# Nanobody interface with the toxin RelE

The target is the bacterial addiction module toxin RelE.

Target sequence: MDVVLSKNATKQFNRLPKTEQSKIRKKLIILKEDPYSGKQLSGNLNGLFSFKTWPFRIIYEINKKKKRVEVSKIAHRQGAYRN

Starting nanobody, numbered sequentially along the chain: QVQLVESGGGLVQAGGSLRLSCAVSGRISSNYQAGWFRQAPGKEREFVATINGSGGDTLYADSVKGRFTISRDTAKNMVFLQMNSLKIEDTALYYCAVDDRSAGDYYYAWFAFKYWGQGTQVTVSS

Backbone model:
């Protein structure tokens, strides 16, 4: 399943140091192979998933129609769940 | 099957302008995401600019925002980088990259781009 990033997630990724980008890249490869590797969120975040890569979180959803993972946010864990 | 050829690099004085071109040939959809990247000697390749597959949205590295403009001509299958107010720090080998997998308003990360050019050198002197 392809993995694509929102505009916001792309900005967040590109601003990370190269060492952090490498860690995020490895996690995105895992999501490509198994989109359900992340923790399913609930409440007002229902339908989203969170994949941990300390100190950051990858927030995404699975678009079954287009057969892709859509990453909406790559953020520090304290800010990852804010709308 | 897809080939990218950059041109337009060269030597320019600080404060000057250059326009880089990337000719895209071969079998590729019209909805490709395109990007420009650069690598200075002894440094890792870094993101400069990208335009999404729909062509409606662009992103820039903070270091070039307001000075550089990515664009494309879908009829001629060309991607451009207009570089204004050039600085010595902009000296690098500049690469064009494209990805023709449909992403709509989303973006592929630069490390996942499918097709890459060989690069064109930009040297900014004082």
């Amino acid at each position: 399943m392809d993995v694509v990033l929102s505009k916001n997630a792309t900005k967040q990724f590109n601003r990370l140091p190269k060492t952090e980008q490498s860690k995020i890249r490895k996690k995105l490869i895992i999501l490509k192979e198994d989109p359900y590797s992340g923790k399913q969120l609930s409440g007002n975040l229902n339908g989203l998933f969170s994949f941990k890569t300390w100190p950051f979180r990858i927030i995404y959803e699975i678009n079954k129609k287009k057969k892709r993972v859509e990453v909406s946010k790559i953020a520090h864990r304290q800010g990852a769940y804010r709308n | 099957q897809v080939q990218l050829v950059e041109s337009g690099g060269g030597l320019v004085q600080a404060g000057g302008s250059l326009r880089l071109s990337c000719a895209v040939s071969g079998r590729i959809s019209s909805n490709y995401q395109a990007g420009w990247f650069r690598q200075a000697p002894g440094k890792e390749r870094e993101f400069v600019a990208t335009i999404n597959g729909s062509g409606g949205d662009t992103l820039y590295a903070d270091s070039v925002k307001g000075r550089f403009t990515i664009s494309r001509d879908t009829a001629k299958n060309m991607v451009f980088l207009q570089m204004n107010s050039l600085k010595i720090e902009d000296t690098a080998l500049y690469y064009c990259a494209v990805d023709d997998r449909s992403a709509g308003d989303y973006y592929y990360a630069w490390f996942a781009f499918k097709y890459w050019g060989q690069g064109t050198q930009v040297t900014v002197s004082s």

All structures here are computed, and each change in binding is a model's prediction for that mutant's interface, not a measurement.

## CDR3 and the target's N-terminal strand

The binder with Tyr107Asn + Tyr108Met + Ala109Tyr is predicted to bind far more weakly than the parent sequence, the best design so far, and cannot be placed reliably. In the parent, Tyr107 pairs its backbone with target Leu5 and lies against target Lys7 and Thr10, while Tyr108 hydrogen-bonds to target Asp2 and covers Val4. Losing both rings may matter, as may crowding where Ala109 just grazes target Phe13.

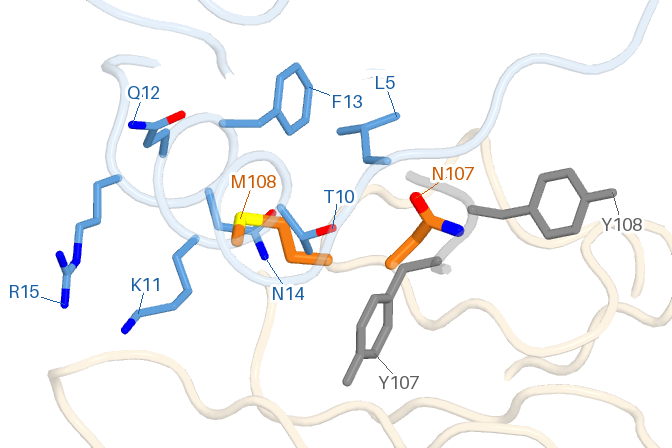
Tyr107Asn and Tyr108Met laid onto the parent's pose near target Leu5, Thr10 and Phe13, with old side chains gray, new ones orange and target residues blue. Each close-up shows one of several predicted models, with close polar atoms joined by dashes; the text follows the consensus of the predictions, so the two can differ.

Ala103Leu + Tyr106Asp + Tyr107Val is likely a much looser binder than the parent, with no dependable pose. Binder Tyr106 normally spans target Val4, Leu5 and Ser6 and hydrogen-bonds to Glu70. Aspartate would cover less of this strand and could repel Glu70, though the other substitutions may contribute.

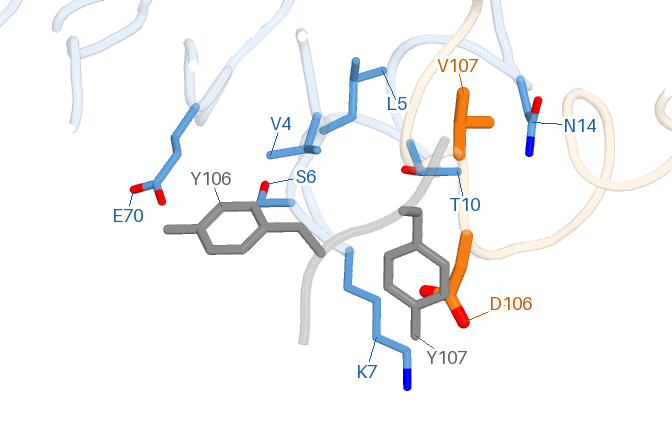
Tyr107Val and Tyr106Asp beside target Val4, Leu5, Lys7 and Glu70.

Judged against the parent, Arg101Gln + Tyr108Ala + Phe111Tyr has a looser predicted hold. Gln101 gives up the salt bridge to target Asp2, and Ala108 loses both the hydrogen bond to Asp2 and the packing on Val4. Tyr111 keeps target Phe13 and Arg25 and adds Leu28, so the losses around Asp2 seem the likelier cause.

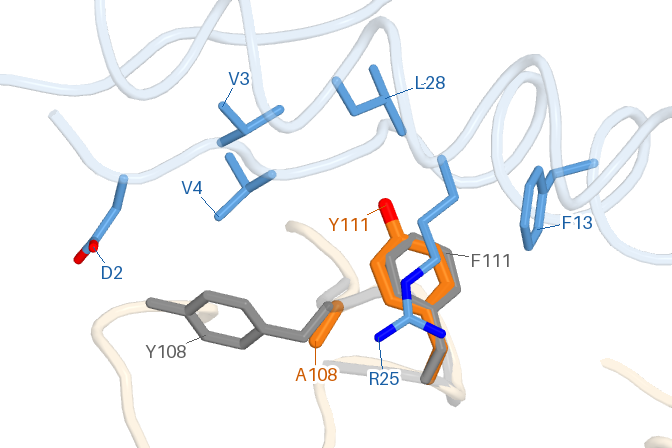
Phe111Tyr and Tyr108Ala with target Asp2, Val4, Phe13, Arg25 and Leu28.

## CDR2 and CDR3 at the strand and helices

The binder with Leu59Tyr + Tyr106Thr + Phe111Met is predicted to fall far short of the parent, and its placement is uncertain. Three packing sites change together: CDR2's Leu59 on target Lys7, Thr10 and Lys11, Tyr106 on the strand, and Phe111 on target Phe13 and Arg25. Their effects cannot be separated.

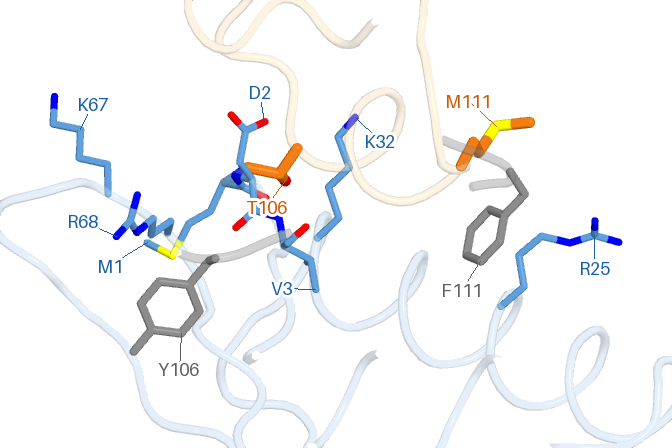
Tyr106Thr and Phe111Met laid onto the parent's pose, with target Asp2, Val3, Arg25 and Arg68.

Ser102Asn + Tyr107Phe is modelled as a tighter binder and becomes the parent sequence. Ser102 only brushes target Arg68, whereas Asn102 makes a backbone hydrogen bond to it. Phe107 preserves the pairing with target Leu5 and the packing on Lys7 and Thr10, suggesting that the hydroxyl is dispensable. Binder Trp110 loses its hydrogen bond to target Gln21, and neither substitution can be credited alone.

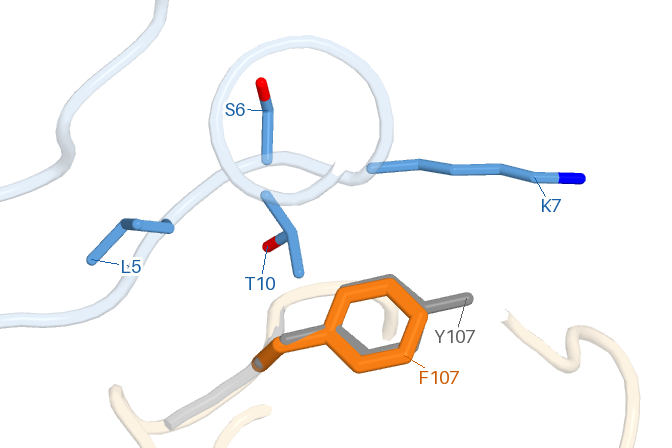
Tyr107Phe with target Leu5, Ser6, Lys7 and Thr10.

Against this parent, the predicted hold of Leu59Glu + Tyr106Arg is far looser, and no convincing complex forms. The new charges might seem to complement target Lys7 and Glu70. However, they replace a leucine and a ring that pack against the target, and that packing may be worth more than exposed charge pairs.

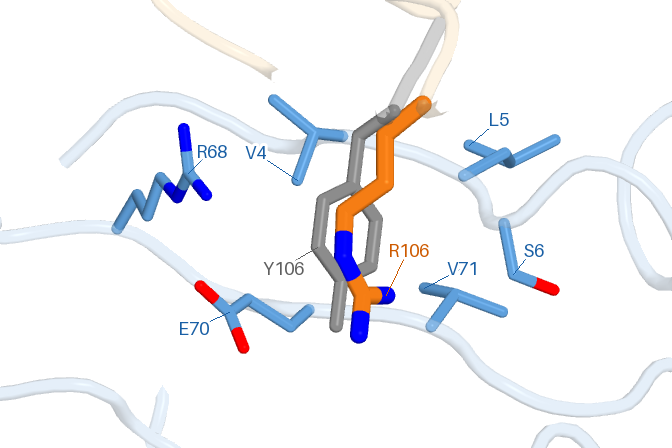
Tyr106Arg near target Val4, Ser6, Arg68 and Glu70.

The binder with Tyr106Lys + Phe107Ser is expected to underperform the parent badly and has no settled pose. Both rings covering target Val4 through Lys7 are gone. Serine could still pair its backbone with target Leu5, but that pairing plausibly needs side-chain packing around it.

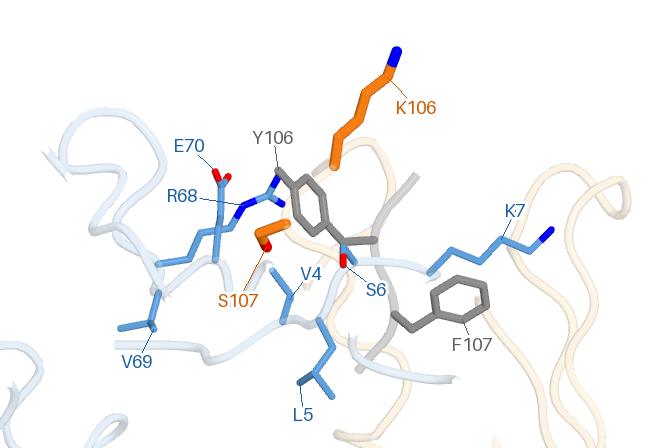
Tyr106Lys and Phe107Ser laid onto the parent's pose along target Val4 to Lys7 and Glu70.

Leu59Tyr + Tyr106Glu is likewise predicted to be much looser, without a trustworthy pose. Glu106 would bring a negative charge to where tyrosine hydrogen-bonds with target Glu70, and Tyr59 would add bulk against the helix at target Lys7 and Thr10. Either could disturb the fit.

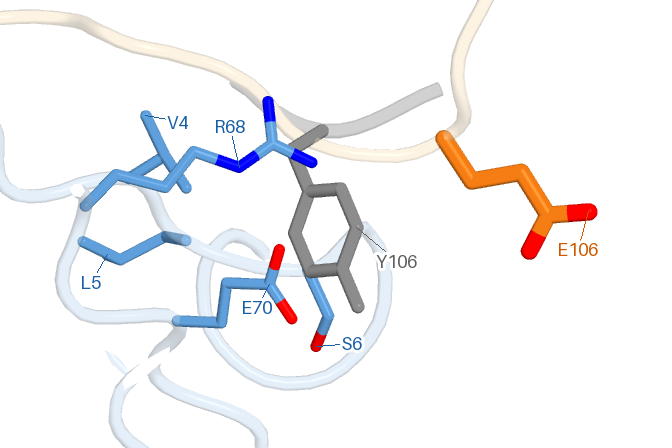
Tyr106Glu beside target Val4, Ser6, Arg68 and Glu70.

## Contacts around target Asp2, Thr10 and Arg25

Compared with the parent, Phe107Tyr + Tyr108Asp + Phe111Leu has a far weaker computed hold and no clear placement. Tyr107 merely restores the starting residue, so suspicion falls on the other two. Asp108 would face target Asp2 with a like charge, and Leu111 removes the ring resting on target Arg25 and Leu28.

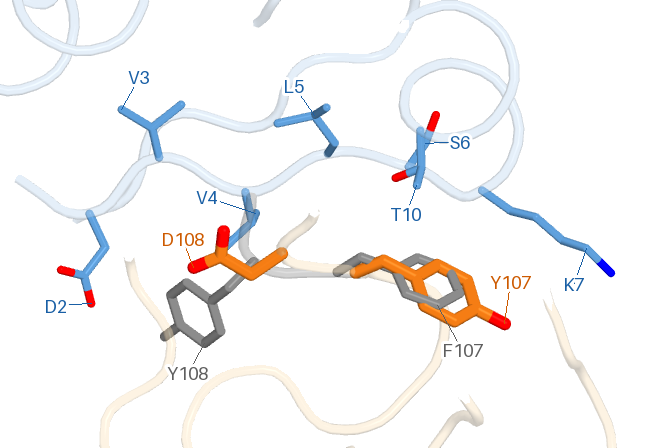
Phe107Tyr and Tyr108Asp along target Asp2, Val4, Leu5 and Lys7.

The binder with Leu59Phe + Tyr108His is predicted to underperform the parent. Phe59 trades contact with target Lys7 for Lys11 while staying on Thr10. His108 only skims target Val3 and Val4 and loses the hydrogen bond to Asp2, perhaps because it is shorter than tyrosine. A new contact between binder Trp110 and target Asn14 apparently does not compensate.

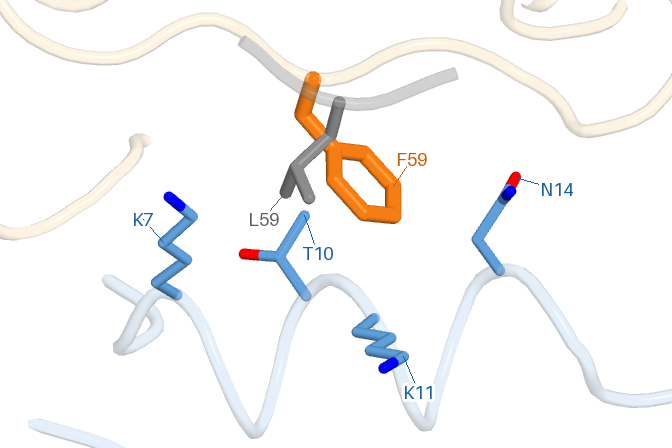
Leu59Phe with target Lys7, Thr10, Lys11 and Asn14.

Phe107Tyr + Phe111Met is modelled as far looser than the parent. Tyr107 retains target Leu5 and Lys7 but leaves Thr10, Met111 keeps target Arg25 but shifts from Leu28 to Ile29, and binder Tyr108 loses its hydrogen bond to target Asp2. Since the starting design accommodates Tyr107, the missing ring at 111 is the stronger suspect, although these modest shifts do not fully explain so large a drop.

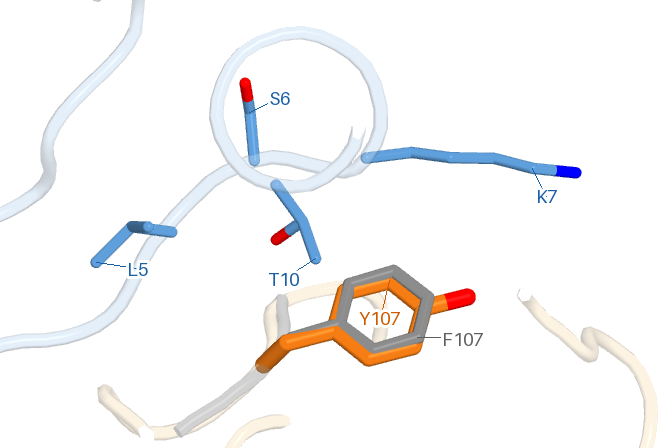
Phe107Tyr beside target Leu5, Ser6, Lys7 and Thr10.

Judged against the parent, Ala103Pro + Ala109Leu + Phe111Trp has a firmer predicted hold, and it becomes the new parent sequence. Leu109 packs on target Leu5 and Phe13, where alanine scarcely reaches Leu5. Trp111 adds target Phe13 to the contacts with Arg25 and Leu28. Pro103 makes a backbone hydrogen bond to target Arg68, which Ala103 only brushes in the outgoing parent. Fuller hydrophobic packing and a stiffer loop may both help, but their shares are unknown.

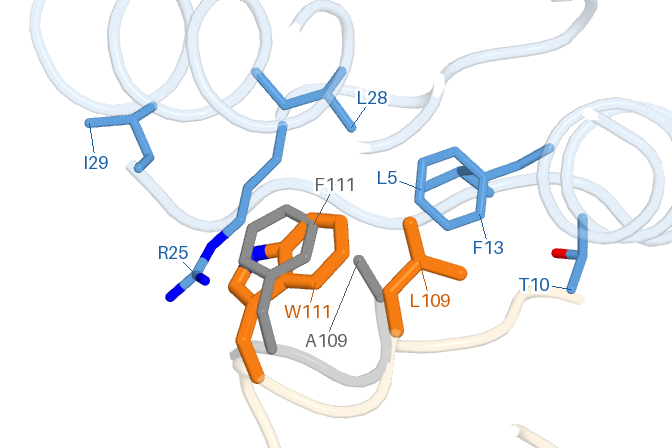
Phe111Trp and Ala109Leu with target Leu5, Phe13, Arg25 and Leu28.

## The CDR3 loop and its CDR2 neighbor

The binder with Pro103Tyr + Tyr106His is predicted to bind much less well than this parent and cannot be positioned reliably. Removing proline may relax the backbone that bonds to target Arg68. His106 keeps a ring, but a smaller, more polar one that may not reach target Glu70.

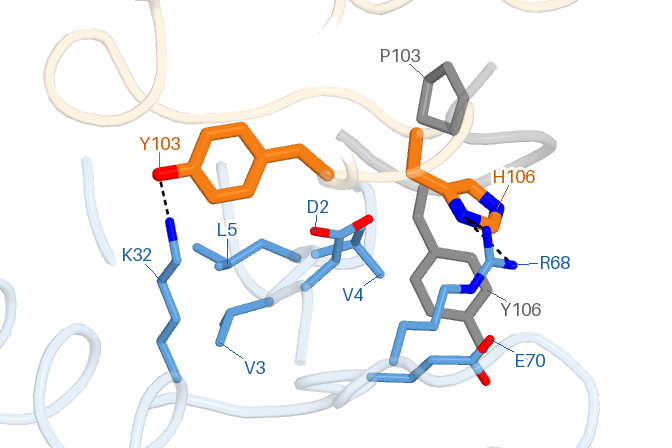
Tyr106His and Pro103Tyr near target Val4, Leu5, Arg68 and Glu70.

Tyr108Lys + Leu109Tyr is likely a far looser binder, again with an uncertain pose. Lysine could pair with target Asp2 but offers no flat face for Val4. Tyrosine at 109, which also appears in the first mutant, may be too bulky or polar for the space between target Leu5 and Phe13.

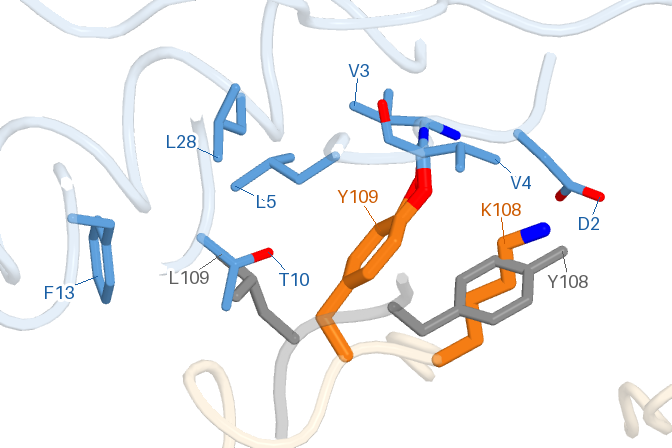
Leu109Tyr and Tyr108Lys with target Asp2, Val4, Leu5 and Phe13.

Relative to the parent, the predicted hold of Leu59Val + Tyr106Asp is far looser. Val59 loses target Lys7, and Asp106 keeps only a glancing contact with target Ser6 in place of tyrosine's broad packing and bond to Glu70. Although binder Phe107 gains Ser6, Pro103 loses its bond to target Arg68, Tyr108 its bond to Asp2, and Leu109 its packing on Leu5. This spread suggests that Tyr106 helps seat the whole loop.

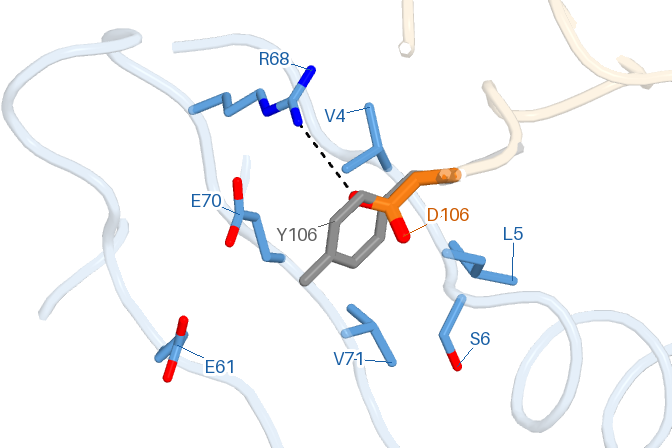
Tyr106Asp near target Val4, Leu5, Ser6 and Glu70.

The binder with Leu59Phe + Arg101Glu + Tyr106Ile is expected to underperform the parent by a wide margin, with no credible pose. Glu101 turns the salt bridge with target Asp2 into a possible repulsion, Ile106 cannot hydrogen-bond to target Glu70, and Phe59 adds bulk against the helix.

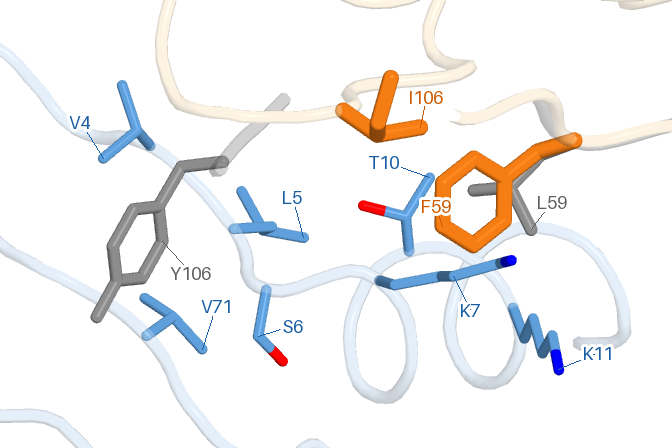
Tyr106Ile and Leu59Phe laid onto the parent's pose near target Val4, Ser6, Lys7 and Lys11.

## What RelE wants from a binder

The best design carries Ser102Asn + Ala103Pro + Tyr107Phe + Ala109Leu + Phe111Trp. It is predicted to bind more tightly than the start, with moderate confidence in the modelled interface.

Final sequence: QVQLVESGGGLVQAGGSLRLSCAVSGRISSNYQAGWFRQAPGKEREFVATINGSGGDTLYADSVKGRFTISRDTAKNMVFLQMNSLKIEDTALYYCAVDDRNPGDYFYLWWAFKYWGQGTQVTVSS

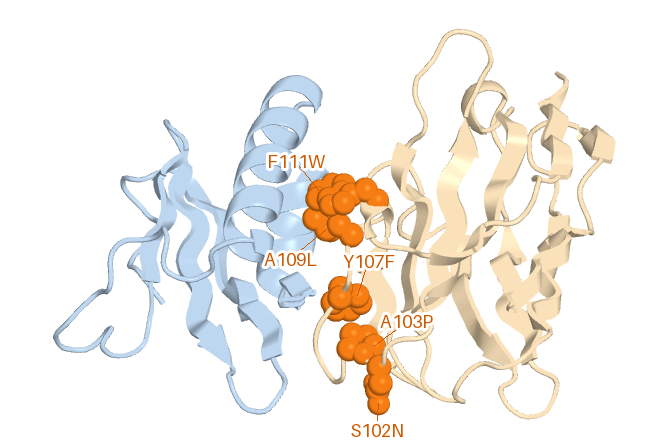
The final complex, with the target pale blue, the binder pale orange and side chains that differ from the start as orange spheres.

The predictions favor three consecutive aromatic residues along the target's N-terminal strand. Tyr106 covers target Val4 to Ser6 and bonds to Glu70, Phe107 packs on Lys7 and Thr10 while pairing its backbone with Leu5, and Tyr108 joins Arg101 in engaging Asp2. They also favor leucine at 109 and tryptophan at 111 around target Phe13, together with Asn102 and Pro103 near target Arg68.

In CDR2, Leu59 against the target's Lys7 to Lys11 helix appears worth keeping. Binder Asp57 and Asp62 form salt bridges with target Lys7 and Arg15, and framework Glu44 and Phe47 rest on target Lys18 and Asn14, though none of these four is varied.

Every mutant that replaces Tyr106 or Tyr108 is predicted to bind worse, as is every one with a non-aromatic residue at 107 or 111, or tyrosine at 109. Acidic side chains facing target Asp2 or Glu70 also look best avoided. Because all substitutions come in combination, these preferences are inferred from recurring patterns.